The target was an ATPase from an Acidobacteriota bacterium, possibly a single domain of the full protein. Its site was a largely helical surface, bordered by strands and a loop, where hydrophobic and charged side chains lay close together.

Target sequence: MIPCDVQRLAHELWDYAELKDKRILNDTHVNTVIDKFVIGQSTYYELLWEQLPARQRAALQALAHRGAAEIYSQTVREEFRLGPASSVQKALQSLDSQDILDRYRGEYFFLDPLLSCWIRTKAV

Starting minibinder, 75 residues: GVELEPEEVEVEELDAESILEAFAKAFMEAYNEYRRSGRPVRAILRIRAEEDGEEEVLVLQIDISRLGVEVKRLN

Folding the sequences together gives this model.
């Protein structure tokens, strides 16, 4: 589960506004909050991204878009051009050693949840 | 986990702009603590408005962890 979805946050705020009949929420307001946080990190994320090898970038995109559970599957590896499962494992281990990812119960996750959100906004 | 002190914000009206501004501040504090501690963080945000002598309150819970960010309304 990756709960940084703008629609989910907007849904919570829209329910409140509709109940009170005093406020109108829209995607622009929610996007402004999310954009401020992501933009505040954007220069750092761009520099980090440009320094990573292509296989590590692809592994991060796969993780951000499809999650950890099937990242070694043939379907995900083909979708994100990750190569063999051994190459995926090496990429994830390297990202772990760089403190971009960490591992919990055998699955990798982003240490910085905003980085995952930033990656999800990039074209695949 | 780490529980932050509840943040209380008073506004003239409970509207989308005021709610999102208060949320942005509370989220930034929770995010910074998560990055500092490496532990799950829970923050409670209470937004109050008093209009014509009546008090309206919105209570939001922000959870940041390895599973991402979750926000839910408590009232």
């Amino acid at each position: 589960m990756i709960p940084c979805d703008v629609q989910r946050l907007a849904h919570e705020l829209w329910d409140y506004a509709e109940l009170k009949d005093k406020r109108i929420l829209n995607d622009t307001h929610v996007n402004t909050v999310i954009d401020k946080f992501v933009i505040g990190q954007s220069t750092y994320y761009e520099l980090l991204w440009e320094q990573l090898p292509a296989r590590q970038r692809a592994a991060l995109q796969a993780l951000a878009h499809r999650g950890a559970a099937e990242i070694y599957s043939q379907t995900v590896r083909e979708e994100f051009r990750l190569g063999p499962a051994s190459s995926v494992q090496k990429a994830l281990q390297s990202l772990d050693s760089q403190d971009i990812l960490d591992r919990y119960r055998g699955e990798y996750f982003f240490l910085d949840p905003l980085l995952s959100c930033w990656i999800r906004t990039k074209a695949v | 986990g780490v529980e932050l002190e509840p943040e209380e914000v008073e506004v003239e009206e409970l509207d989308a702009e005021s709610i999102l501004e208060a949320f942005a501040k509370a989220f930034m504090e929770a995010y910074n603590e998560y990055r500092r501690s490496g532990r799950p963080v829970r923050a409670i945000l209470r937004i109050r408005a008093e209009e014509d002598g009546e008090e309206e309150v919105l209570v939001l819970q922000i959870d940041i962890s390895r599973l991402g960010v979750e926000v839910k309304r408590l009232n």

Each mutant was compared with the current lead, the best design up to that point. All structures and effects reported here came from computational prediction, not from measurement.

The predicted binding outcome for L20Q, relative to the starting design, was a gain. In the binder's first helix, Leu20 had rested against the target's Leu13, His29 and Val33. Gln20 stayed against His29 and hydrogen-bonded to both it and the backbone of the target's Ile24, suggesting that an amide suited this partly polar spot. The binder also shifted, its Tyr31 gaining a hydrogen bond to the target's Tyr45. This mutant became the current lead.

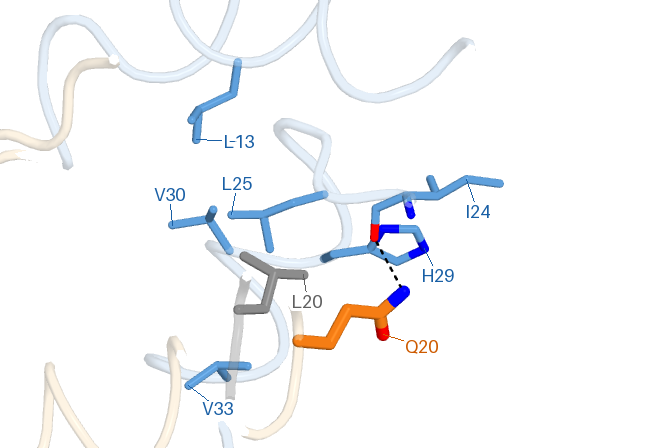
L20Q near the target's Leu13, Ile24, His29 and Val33, with the old side chain gray, the new one orange and target residues blue. Each close-up shows one of several predicted models, with close polar atoms joined by dashes; only those that persist from model to model count as bonds in the text.

E3S and I64L, applied together, yielded a looser predicted binder. Position 3, in a loop, had no steady contact with either side chain. In the third strand, Leu64 packed against the target's Pro113, which Ile64 had only grazed, but the binder adopted a different pose. Neither change could be blamed alone, and both were dropped.

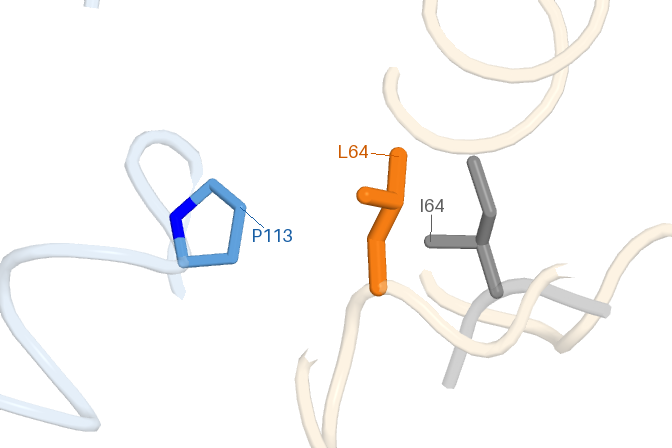
I64L beside the target's Pro113, with the old binder laid onto the new pose.

Checked in silico, E10D looked like an upgrade. Neither acid at this first-strand position engaged the target consistently, so direct contacts did not explain the result. Elsewhere, the binder's Leu60, Arg66 and Val71 gained packing against the target's Trp14, Phe109 and Val30, respectively, while the bond to Tyr45 disappeared. Asp10 was carried forward.

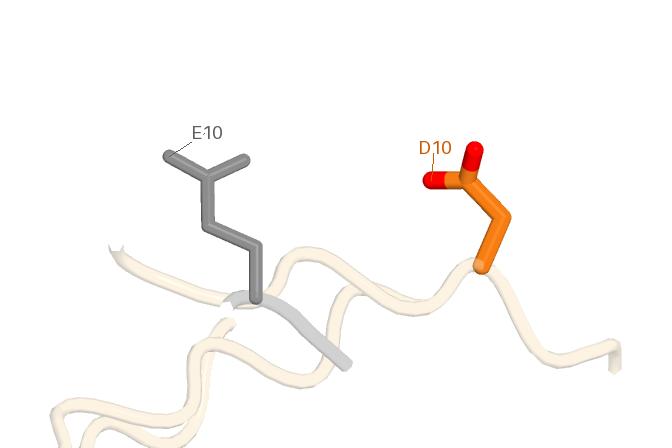
E10D, with the old binder laid onto the new pose and no target residue close enough to draw.

L60P amounted to a large downgrade in predicted binding. Leu60, in the third strand, had lain against the target's Trp14, and the mutant could not be placed reliably. Proline lacks a backbone amide hydrogen and may have disrupted the sheet, besides removing leucine's reach. Leu60 stayed.

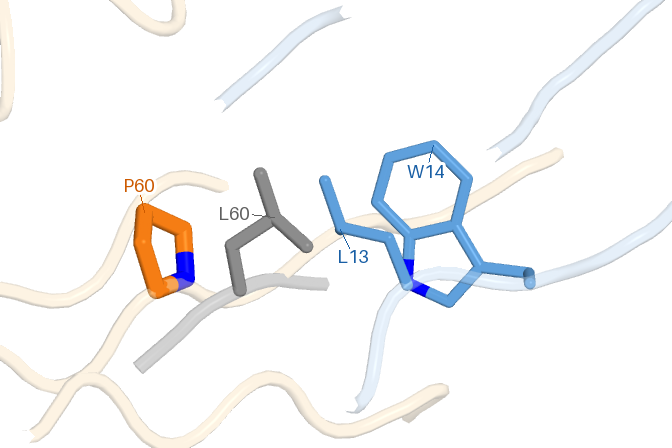
L60P near the target's Leu13 and Trp14, with the mutant laid onto the earlier pose.

The F23L and V69A double mutant showed sharply reduced binding in the model, which found no dependable pose. The binder's helical Phe23 had covered the target's Val30, Val33 and Ile34, while Val69, in the fourth strand, had brushed Asp5, Val6, Ile34 and Pro113. Both changes removed hydrophobic bulk, a plausible cause, although their effects could not be separated. Neither was kept.

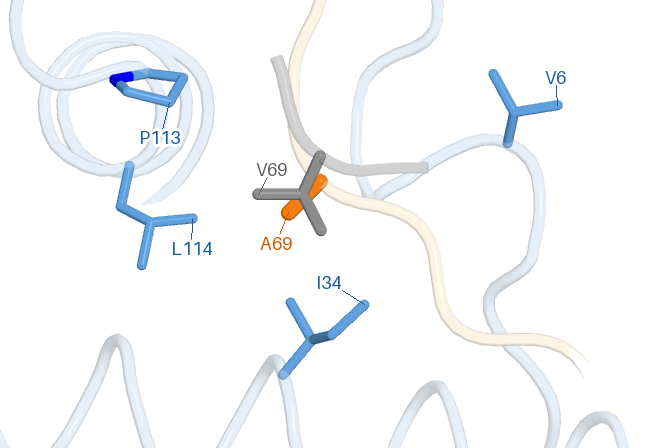
V69A near the target's Val6, Ile34, Pro113 and Leu114.

As a variant of the current lead, S65K was predicted to be a far weaker binder and was discarded. The loop residue Ser65 had no regular partner on the target, and the mutant's placement was uncertain, so the contacts offered no explanation.

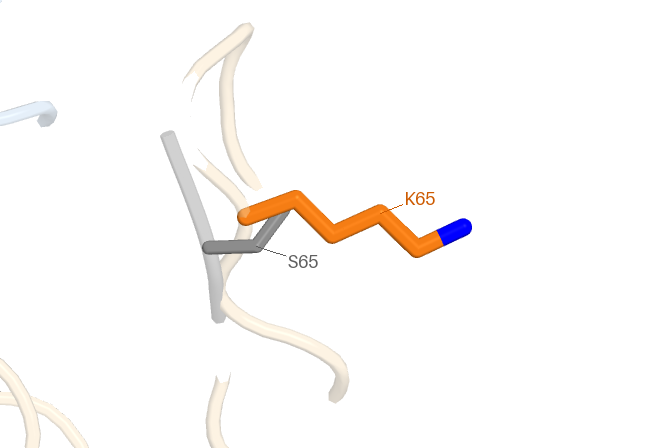
S65K, with no target residue close enough to draw.

For R66T, the computed outcome was a loss. From the same binder loop, Arg66 had reached the target's Tyr104 and Phe109, whereas Thr66 met only Phe109. Arginine's length and flat, charged tip probably suited these aromatic rings better. The return of the bond between the binder's Tyr31 and the target's Tyr45 did not compensate, and Arg66 remained.

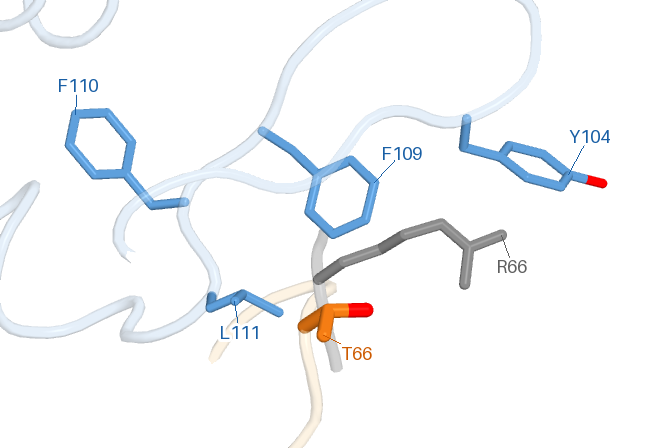
R66T beside the target's Tyr104, Phe109, Phe110 and Leu111.

Q20D yielded a looser binder in the prediction. Gln20 had by then been packing against the target's His29, Thr32 and Val33. Asp20 preserved the hydrogen bond to His29 but packed only against Val33, and in the shifted pose the binder's Glu56 lost its salt bridge to the target's Arg23. The shorter, charged side chain apparently covered this surface less well, so Gln20 was retained.

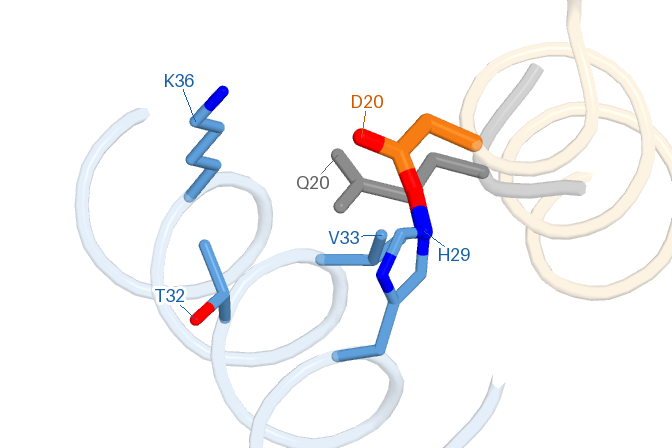
Q20D among the target's His29, Thr32, Val33 and Lys36.

Modelled on the same lead, the reversion Q20L looked like a severe downgrade, with no trustworthy pose, and was rejected. Leucine could not supply glutamine's hydrogen bond to the target's His29. Together with the aspartate result, this implied that position 20 benefited from both reach and polarity.

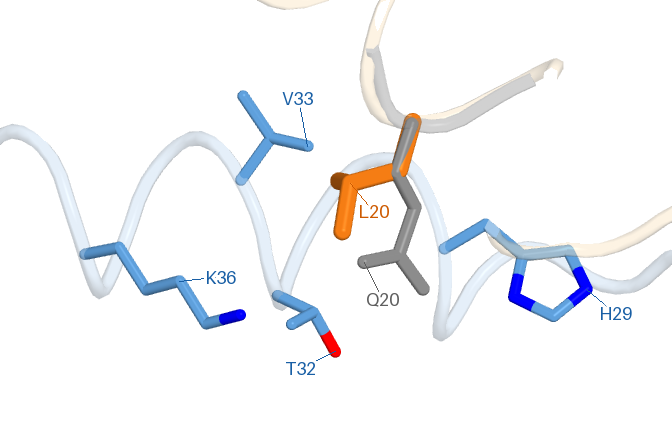
Q20L near the target's His29, Thr32, Val33 and Lys36, with the mutant laid onto the earlier pose.

I64D was a major setback for predicted binding and left the binder's position unresolved. Ile64 had made only glancing contact with the target's Pro113. A charge may have been poorly tolerated beside that nonpolar ring, or within the binder's own fold. Isoleucine was kept.

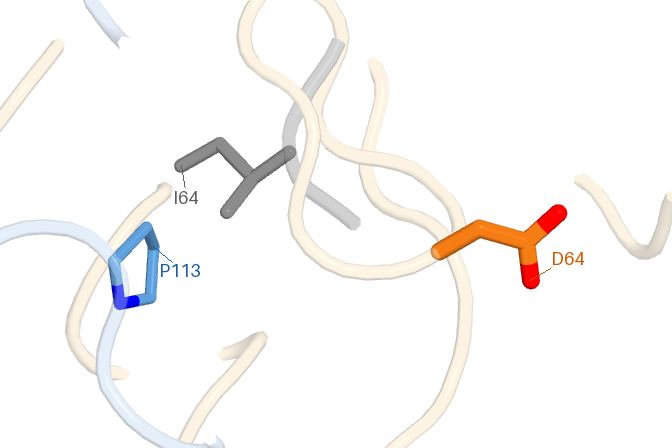
I64D beside the target's Pro113, with the mutant laid onto the earlier pose.

The R73H mutant showed improved binding in the calculation. In the fourth strand, Arg73 had lain against the target's Trp14 and Tyr16, hydrogen-bonding to the latter. His73 instead met the target's Arg23, a neighbour that a compact, mostly neutral ring might suit better than another positive charge. As the pose shifted, the binder's Glu56 traded its salt bridge from Arg23 to Lys22, and its Leu58 moved from Trp14 to Asn26. This mutant became the current lead.

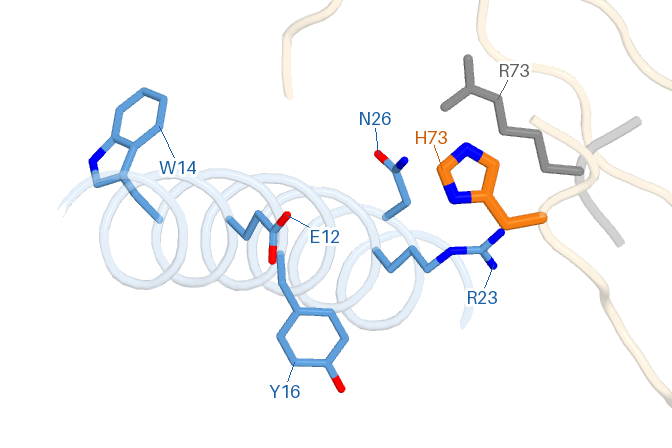
R73H among the target's Trp14, Tyr16, Arg23 and Asn26.

Relative to that lead, R66Q was expected to bind much more weakly, and no convincing complex emerged. Glutamine, like threonine, lacked the length and charge that arginine had brought to the target's Tyr104 and Phe109, which reinforced the earlier inference. Arg66 was preserved.

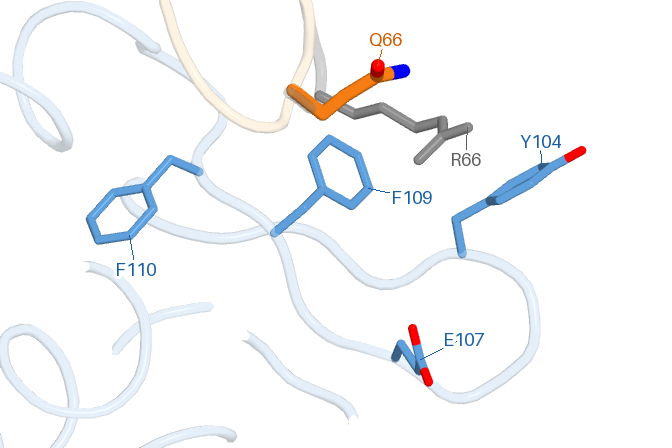
R66Q near the target's Tyr104, Glu107, Phe109 and Phe110.

The predicted outcome for R35K with V69H was a heavy loss. The binder's helical Arg35 had formed a salt bridge with the target's Asp112, and its Val69 had sat against Pro113. The mutant bound in another orientation, with Lys35 against the target's Arg23 and His69 against Ala10, His11 and Trp14. Either change might have dislodged the binder from the Asp112 loop, and both were set aside.

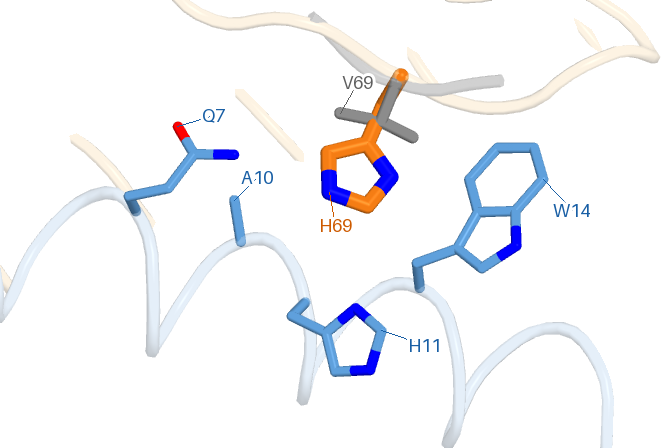
V69H near the target's Gln7, Ala10, His11 and Trp14, with the old binder laid onto the new pose.

E21D and L67Y together yielded a tighter predicted binder. Neither position 21, in the helix, nor position 67, in a loop, made lasting contact with the target before or after. The gain was therefore unexplained and could not be assigned to one change. Both entered the current lead.

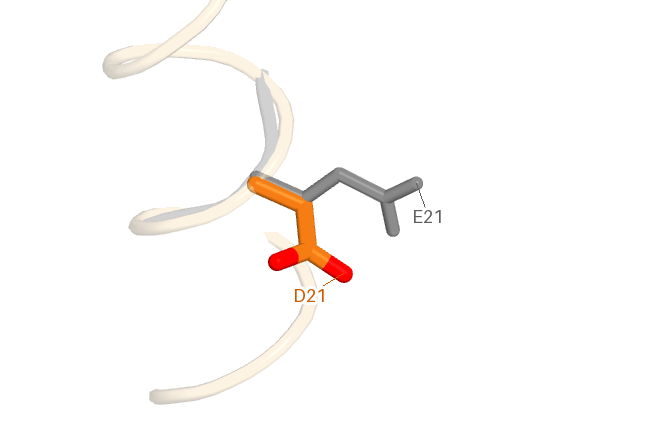
E21D, with no target residue close enough to draw.

In silico, F27R looked like a steep downgrade, without a credible binding mode. Phe27 had projected from the binder's helix onto the target's Ile34, Phe37 and Leu114. Arginine would probably have buried an unpaired charge in this hydrophobic patch, and it was not adopted.

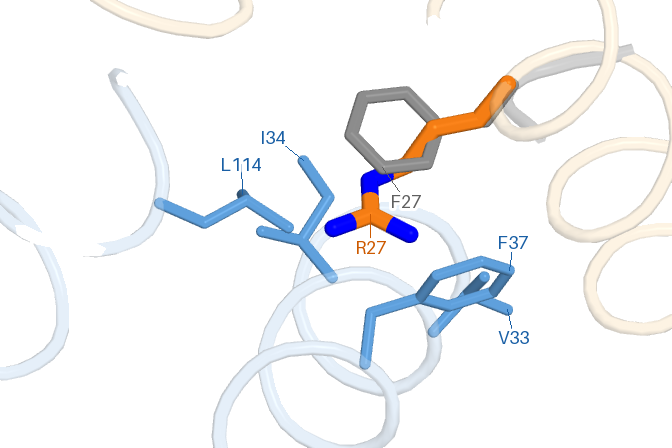
F27R near the target's Val33, Ile34, Phe37 and Leu114, with the mutant laid onto the earlier pose.

A24I also proved a large downgrade in the model and could not be positioned with confidence. The binder's Ala24 had lightly touched the target's Val33 and Phe37. Although isoleucine matched their hydrophobic character, its branched bulk may have crowded the closely apposed helices. Ala24 stayed.

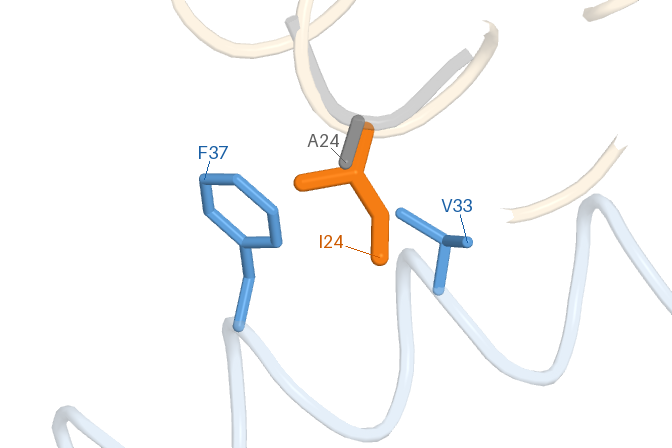
A24I beside the target's Val33 and Phe37, with the mutant laid onto the earlier pose.

The best design overall carried E10D, L20Q, E21D, L67Y and R73H. Its interface was modelled with confidence, and its predicted binding was far better than that of the starting design.

Final sequence: GVELEPEEVDVEELDAESIQDAFAKAFMEAYNEYRRSGRPVRAILRIRAEEDGEEEVLVLQIDISRYGVEVKHLN

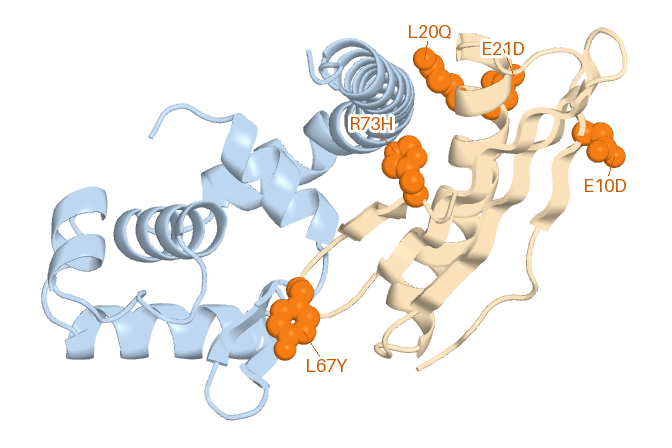
The final complex, with the target pale blue, the binder pale orange and side chains that differ from the start shown as orange spheres.

Taken together, the predictions favored a binder helix that laid large hydrophobic side chains, Phe23, Phe27 and Met28, across the target's Val30, Val33, Ile34, Phe37 and Leu114, with a small residue at position 24. Polar contacts flanked this core. The binder's Gln20 hydrogen-bonded to the target's His29, while its Tyr31 and Arg35 engaged Asp112. Beyond the helix, the favored design set Arg66 against the target's Tyr104 and Phe109, the nonpolar Val69 and Val71 against Pro113 and Val30, and His73 against Arg23, with a hydrogen bond to Asp27. Several of these residues were never changed alone, so their roles rested mainly on the modelled contacts.

The predictions disfavored charge at binder positions 27 and 64, lysine at 65, proline at 60, branched bulk at 24, shorter neutral side chains at 66, and leucine or aspartate at 20. They also favored retaining Asp10 and the pair Asp21 and Tyr67, although none of these made steady contact with the target.